Side-chain swaps in an antibody against ApaG

This site on the bacterial protein ApaG posed a mixed chemical problem: its strands and loops set hydrophobic side chains, charged groups and exposed backbone close together, and an antibody Fv had to accommodate all three. All structures and binding outcomes described here were computed, not measured.

Target sequence: MAADHEYSATTRSIMVAVRPFYVDDQSSPEDGQFVFAYRIRIENHGDETVQLRARHWRIIDGLGRLQEVRGAGVVGEQPVLAPGESFEYTSGAPLTTPSGIMGGSYQMESAGGETFEVQIPTFSLDSPHATHTIN

Starting antibody: VH: EVQLVQSGAEVKKPGESLKISCKGSGYILTFYFIGWVRQMPGKGLEWMGIIYMENSDTRYSPSFQGQVTISADKSITTAYLQWSSLKASDTAMYYCARILWYLDQLKTHWGQGTLVTVSS VL: DIVMTQTPLSSPVTLGQPASISCRSSQSLLYGDGNHSLYWLQQRPGQPPRLLIYEVDNRDSGVPDRFSGSGAGTDFTLKISRVEAEDVGVYYCMQLDNLLFTFGGGTKVEIK

The two are predicted to dock like this:
């Protein structure tokens, strides 16, 4: 087992950390169903209050197929993060391949109404059922 | 597919306590919420509140805050809705819903409902 | 408090004809990137609700393409292009904010 599966990126002092994992008991490899989860932590290390307004995901599966998802907020929330505050959530990623890659961005809004993008680090989705392919 | 099985119908008198349940499949996946919805006879849907199964973090609709208790036992994948003292106006169908996000998109799965009748 | 108002309260429809349901919110449901936190539920007689449309115009898994959503800001519409017998039931719009859902009053679709 790898010792550290946490990925991170920082944009304008907003840190995004991602810890992906395979969800065995929600998966059915014989039926081509591979469920992953990702735990996200967003920390505001800056000096201005920001609000998460939208997300944009890019997912590349084990066959190289691209899926993009855009939507309002995350998990039913639009967190407001004052300086020093953080927000954590977990969501799922169902694939039809035993591995994949995810990344994307959040759209943030500052107290003054400026919008900007915060990077989500690119991370791998790995299951014990993956064939070993060079990605 | 996930199955949500709610406890059976209840007939109660005003002033009695009640705890109804919503049990998911036996698998240990806890990054989802269970929400509760009331539907009074012949009326629409009313959101009561939600609990995060992983840590029991709970949020109530303002009109239900202090009126009911939502709780969970994640070791048996079960959420509960509880009254300390029932009123006749609590007569309703109560649904639970499993709420989770795939790629941060809302997904829902609903229980069959528990009919609660409160009459003297 | 966001109030969700649906019209009509009842929509009797001839089999095979379209139905249109309106939902109005008391304040804008617009979020970042042009998205709206607006959903549609279907409740068939004697059954629990099910999610039909998420984020204005996206059909949930297994929902037939005769269902479509549209709208922006405070005004949203659910359309059924050709009503079938299994479409009888009550339809609810709802919004989601900070894990609190608010439902519209419902619109009953029935075959006349």
């Amino acid at each position: 087992m790898a010792a550290d599966h946490e990925y991170s990126a920082t944009t304008r002092s907003i840190m995004v950390a991602v810890r992906p994992f395979y969800v065995d008991d929600q998966s059915s490899p014989e039926d081509g169903q591979f469920v992953f989860a990702y735990r996200i932590r967003i920390e505001n290390h800056g000096d201005e209050t920001v609000q998460l307004r939208a997300r944009h995901w890019r997912i590349i599966d084990g066959l190289g197929r691209l899926q993009e998802v855009r939507g309002a907020g995350v998990v039913g929330e639009q967190p407001v993060l004052a300086p020093g505050e953080s927000f954590e959530y977990t969501s799922g990623a169902p694939l039809t391949t035993p591995s994949g890659i995810m990344g994307g961005s959040y759209q943030m809004e500052s107290a003054g109404g400026e919008t900007f993008e915060v990077q989500i680090p690119t991370f791998s989705l790995d299951s014990p059922h993956a064939t070993h392919t060079i990605n | 597919e996930v199955q949500l099985v709610q406890s059976g119908a209840e007939v109660k008198k005003p002033g009695e306590s009640l705890k109804i349940s919503c049990k998911g499949s036996g698998y240990i996946l806890t990054f989802y919420f269970i929400g509760w919805v009331r539907q009074m006879p012949g009326k629409g849907l009313e959101w009561m509140g939600i609990i995060y199964m992983e840590n029991s973090d709970t949020r109530y609709s303002p009109s239900f805050q202090g009126q009911v208790t939502i709780s969970a036992d994640k070791s048996i994948t079960t959420a509960y809705l509880q009254w300390s003292s029932l009123k006749a106006s609590d007569t309703a169908m109560y649904y639970c819903a499993r709420i989770l996000w795939y790629l941060d998109q809302l997904k829902t799965h609903w229980g069959q409902g528990t009919l609660v009748t409160v009459s003297s | 408090d966001i109030v969700m108002t649906q019209t009509p309260l009842s929509s009797p429809v001839t089999l095979g004809q379209p139905a249109s349901i309106s939902c109005r919110s008391s304040q804008s449901l617009l979020y970042g990137d042009g998205n709206h936190s607006l959903y549609w539920l279907q409740q068939r007689p004697g059954q629990p609700p099910r999610l039909l449309i998420y984020e204005v115009d996206n059909r949930d898994s297994g929902v037939p393409d005769r269902f479509s959503g549209s709208g922006a800001g405070t005004d949203f519409t659910l359309k059924i292009s050709r009503v079938e017998a299994e479409d009888v039931g009550v339809y609810y719009c709802m919004q989601l904010d900070n894990l609190l859902f608010t439902f519209g009053g419902g619109t009953k679709v029935e075959i006349k």

Numbering is sequential along each chain, and residues without a heavy-chain or light-chain label belong to the target. Each mutant was built on the best design so far and compared with it.

1. With heavy-chain L103S, in CDR-H3, predicted affinity fell. The leucine had rested against target I59, V69, A93 and M102, and the mutant could not be placed reliably. Serine was probably too small and polar for this hydrophobic patch.

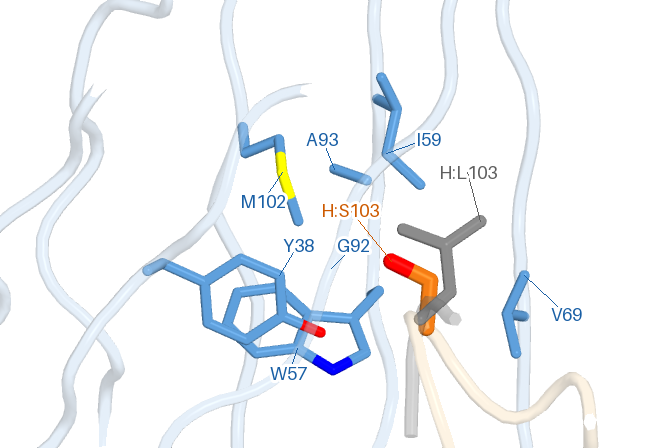
Heavy-chain L103S, with the old side chain gray, the new one orange, and target residues including I59, V69 and M102 blue. Throughout, dashed lines are the polar contacts of just the one model drawn; the text counts only contacts that most of the models share.

2. Heavy-chain Y102K, next door, came out behind in the prediction. The tyrosine had lain against target G92 and P94, and no clear binding mode emerged with lysine. A flexible, charged chain may have been a poor substitute for a flat ring against glycine and proline.

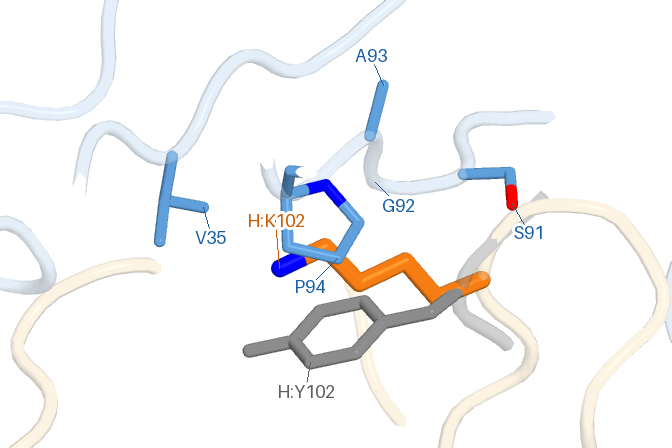
Heavy-chain Y102K beside target V35, G92 and P94.

3. Heavy-chain F31V, in CDR-H1, together with heavy-chain Y102W was expected to reduce affinity. The phenylalanine had touched target A37 and T90, and the tyrosine G92 and P94. Valine may have lacked reach, or tryptophan room, but the modelled complex was too uncertain to tell.

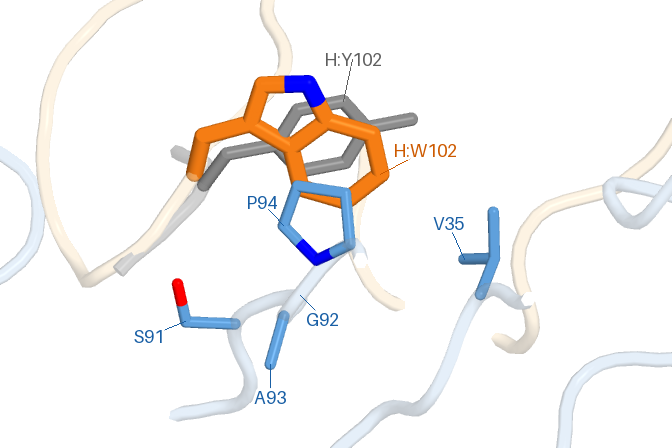
Heavy-chain Y102W with target G92, A93 and P94.

4. Heavy-chain L29Y and F31Y were combined with light-chain G32A, in CDR-L1, and predicted affinity fell. The leucine had met target V23 and the phenylalanine A37 and T90, while the glycine only grazed the surface around R53. Every swap added bulk, but without a dependable structure none could be singled out.

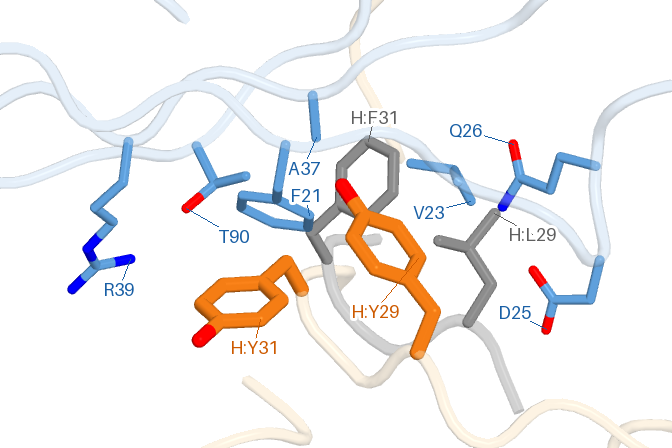
Heavy-chain L29Y and F31Y near target V23, A37 and T90.

5. With heavy-chain F31W and light-chain N35F, predicted affinity rose, and both swaps were carried forward. The tryptophan kept target T90 and reached F21 in place of A37, while the new phenylalanine added R70 to contacts with G71 and A72. Light-chain G32 also gained a backbone hydrogen bond with target R53. Larger aromatic faces plausibly covered more surface, though either swap could have been responsible.

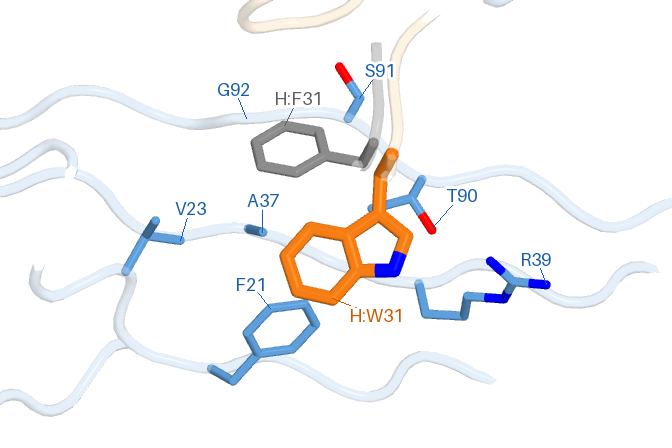
Heavy-chain F31W among target F21, A37 and T90.

6. Heavy-chain L103N with light-chain G32T and D97L came out far behind in the prediction. No trustworthy arrangement was found. Asparagine put a polar amide where leucine had faced the hydrophobic patch, and threonine may have strained the backbone that bonded to target R53. The CDR-L3 aspartate had only brushed target G76.

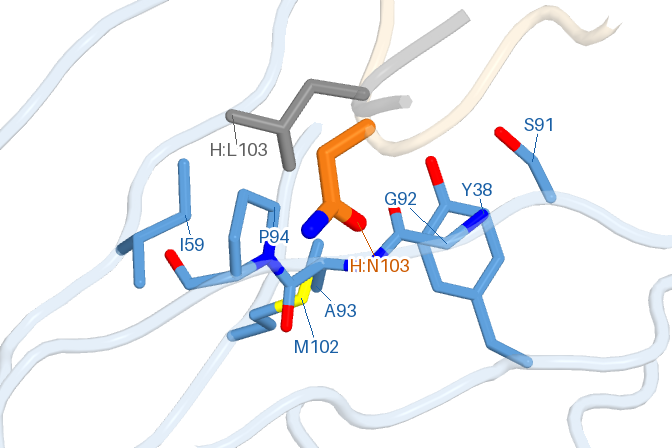
Heavy-chain L103N with target I59, A93 and M102.

7. Heavy-chain L29N probably came out behind in the prediction. Leucine's contacts with target V23 and Q26 gave way to a backbone hydrogen bond to D25, and heavy-chain L103 gained one to target S91. These bonds apparently did not repay the lost packing.

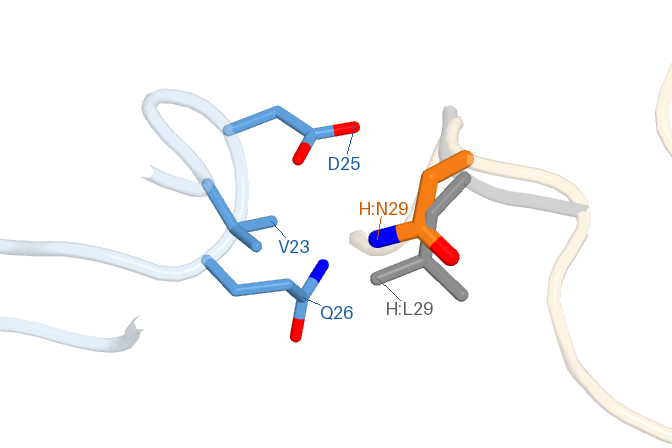
Heavy-chain L29N beside target V23, D25 and Q26.

8. When heavy-chain L103N was paired with light-chain L96I, in CDR-L3, predicted affinity fell sharply. The antibody's position became uncertain. The light-chain swap was a conservative one beside target G76, so the likelier cause was the amide facing I59, V69 and M102, consistent with the serine result.

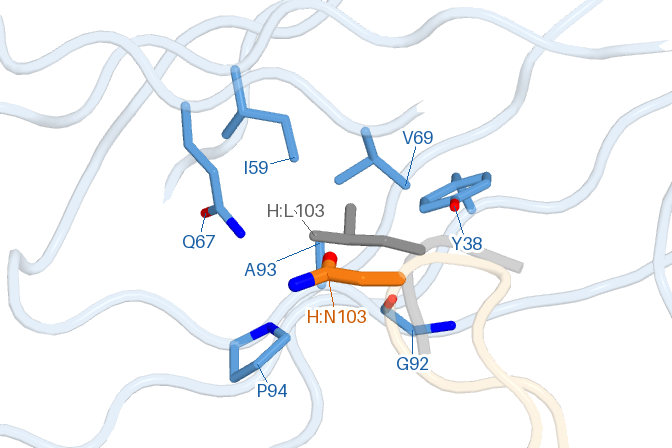
Heavy-chain L103N near target I59, V69 and A93.

9. Heavy-chain D104I with light-chain Y31H was expected to reduce affinity greatly. The CDR-H3 aspartate had formed hydrogen bonds with target Y38, W57, Y89 and S91 and a salt bridge with R55, none of which an isoleucine side chain can supply. The tyrosine had leaned on target A72 and Q78. Either loss could have mattered, and no credible complex remained to inspect.

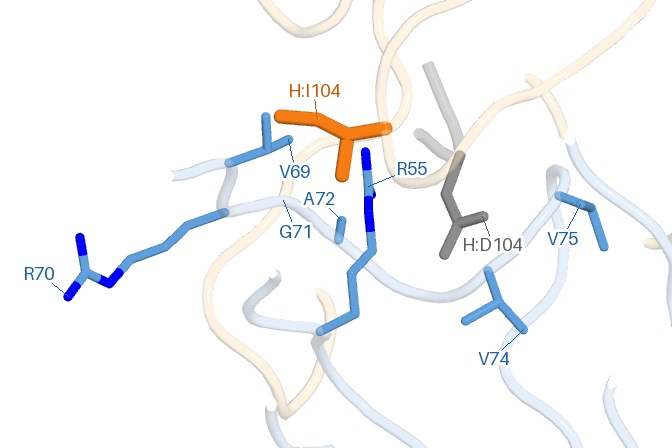
Heavy-chain D104I with target R55, V69 and V74.

10. With heavy-chain L103F, predicted affinity rose sharply, making this the best design so far. Phenylalanine retained target I59, V69, A93 and M102 and added P94, while its backbone bonded to S91 as well as R55 and G92. As the only swap, it earned the credit: the ring seemed to fill the hydrophobic patch more completely than leucine.

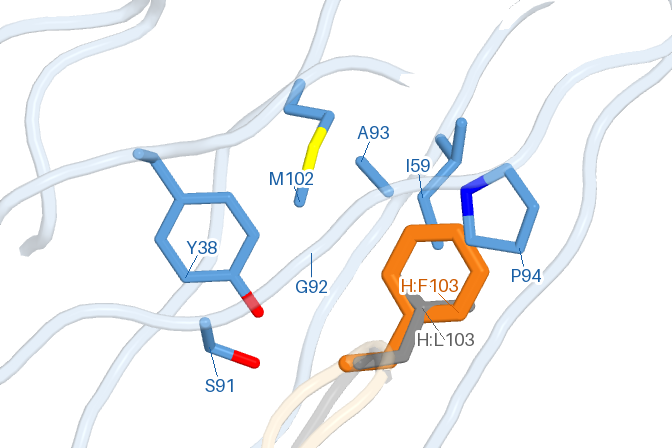
Heavy-chain L103F among target I59, P94 and M102.

11. Heavy-chain D104I and Q105T plus light-chain G32V came out far behind in the prediction. The swaps removed the aspartate's polar side chain, shortened a residue that had touched target V69, and added branching where glycine had bonded to R53. The mutant had no well-defined fit, leaving each swap's share unresolved.

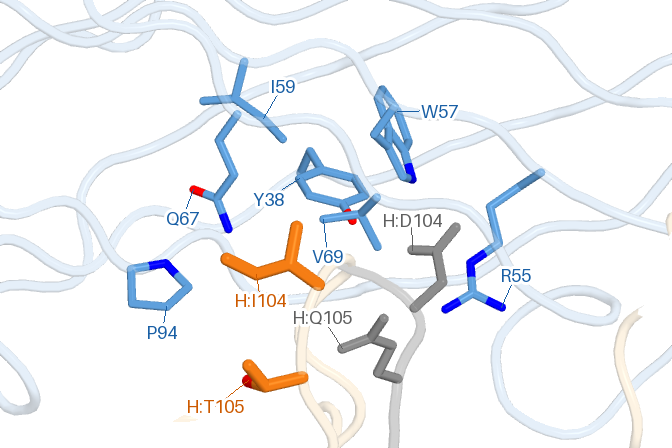
Heavy-chain D104I and Q105T near target R55, W57 and V69.

12. Heavy-chain W101V with light-chain G32L and L99K was expected to reduce affinity greatly. Valine kept the CDR-H3 backbone bonds to target S91 and G92 but lost G76. The new leucine touched target R53, Q107 and T115 without glycine's backbone bond, and lysine formed a salt bridge with E77. CDR-H3 gained other contacts, but heavy-chain I28 lost its bond to target D25, and heavy-chain W31 left target S91 and G92. The losses appeared to outweigh the additions.

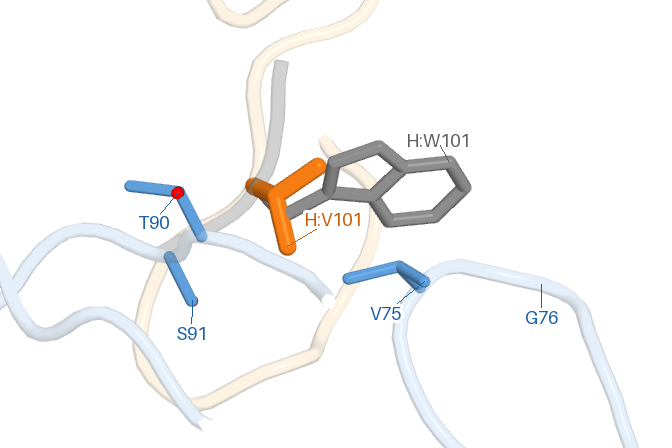
Heavy-chain W101V beside target V75, G76 and S91.

13. Heavy-chain I28T with light-chain L96I came out ahead in the prediction, and both were kept. In CDR-H1, threonine preserved the backbone bond to target D25 and added packing and a side-chain hydrogen bond, as suits a hydroxyl near a carboxylate. The light-chain isoleucine simply maintained contact with target G76. Threonine was thus the likelier contributor, though it was not tested alone.

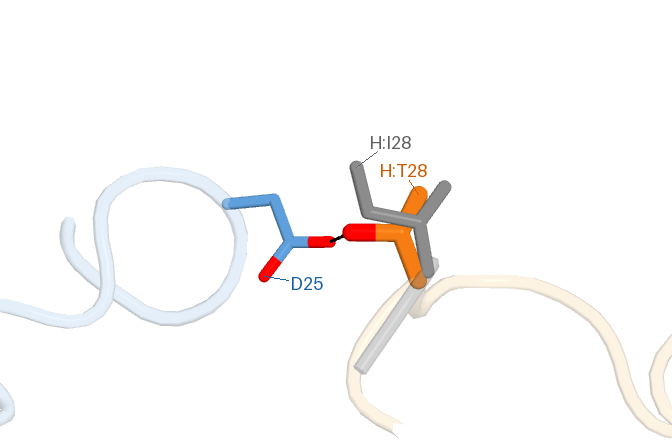
Heavy-chain I28T with target D25.

14. Heavy-chain F33Y and W101Y with light-chain F35N were expected to enhance affinity, and all three were carried forward. Heavy-chain Y33 just reached target E77, where phenylalanine had made no lasting contact, and heavy-chain Y101 reproduced tryptophan's contacts. The restored light-chain asparagine gave up target R70. These contacts did not explain the gain.

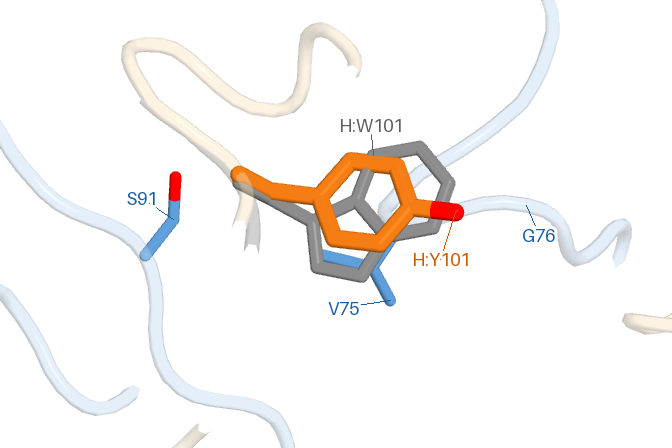
Heavy-chain W101Y near target V75, G76 and S91.

15. Heavy-chain Y101F and D104G left predicted affinity about level, and neither was kept. Phenylalanine matched tyrosine's contacts, whereas glycine retained only backbone bonds to target R55 and S91. The aspartate's network may have been worth less than it looked, perhaps because burying a charge carries its own cost.

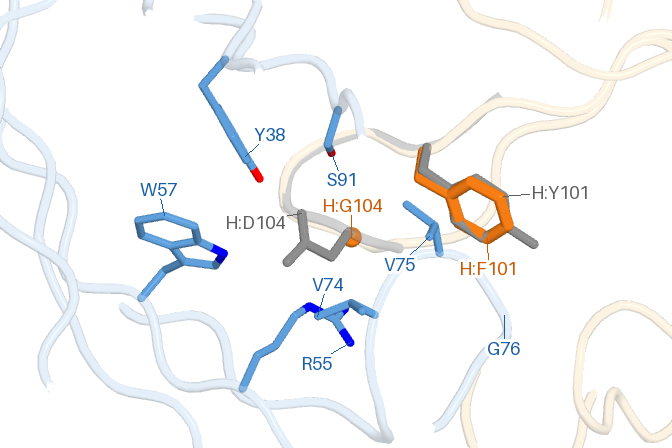
Heavy-chain D104G and Y101F with target Y38, R55, W57 and V75.

16. With heavy-chain D104F and light-chain E55K, in CDR-L2, predicted affinity fell steeply. No convincing complex resulted. A bulky ring may have crowded the aspartate's site among target Y38, W57 and Y89. The glutamate had formed a salt bridge with target R55, so lysine could also have turned attraction into repulsion.

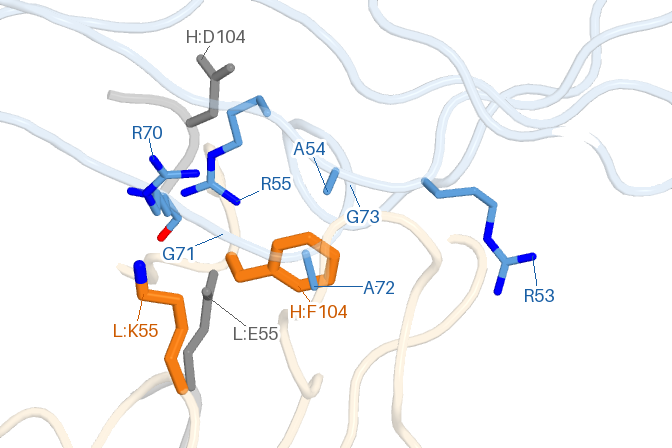
Heavy-chain D104F and light-chain E55K beside target R55, G71 and A72.

The best design overall was mutant 14, which came out far ahead of the start in the prediction. It carried heavy-chain I28T, F31W, F33Y, W101Y and L103F, and light-chain L96I.

Final antibody: VH: EVQLVQSGAEVKKPGESLKISCKGSGYTLTWYYIGWVRQMPGKGLEWMGIIYMENSDTRYSPSFQGQVTISADKSITTAYLQWSSLKASDTAMYYCARILYYFDQLKTHWGQGTLVTVSS VL: DIVMTQTPLSSPVTLGQPASISCRSSQSLLYGDGNHSLYWLQQRPGQPPRLLIYEVDNRDSGVPDRFSGSGAGTDFTLKISRVEAEDVGVYYCMQIDNLLFTFGGGTKVEIK

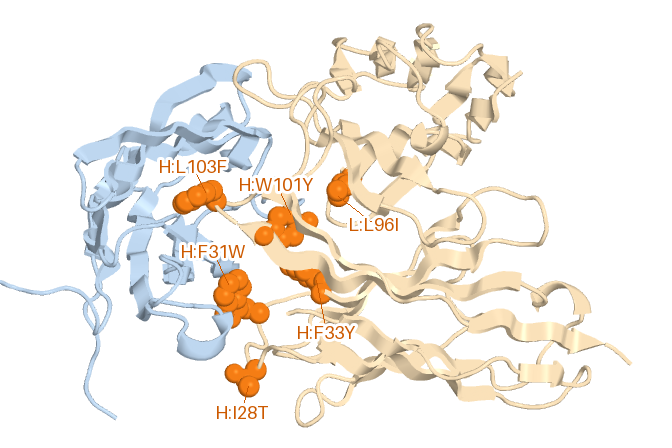
The final complex, with the target pale blue, the antibody pale orange, and side chains that differ from the start as orange spheres.

The predictions favored an interface centered on CDR-H3, with its backbone bonded to target S91 and G92. The clearest preference was for phenylalanine at heavy-chain 103, against target I59, V69, A93, P94 and M102. Beside it, they favored an aromatic ring at heavy-chain 101 and tyrosine at heavy-chain 102. Heavy-chain 104 accommodated aspartate or glycine, while every mutant with a bulky hydrophobic residue there fared much worse, always alongside other swaps.

Around this core, on evidence mostly from combined swaps, the predictions favored a hydroxyl at heavy-chain 28, leucine at heavy-chain 29, tryptophan at heavy-chain 31, glycine at light-chain 32 and an acid at light-chain 55. They argued against polar side chains on the hydrophobic patch, positive charge facing target R55, and new contacts bought at the expense of established packing and backbone bonds.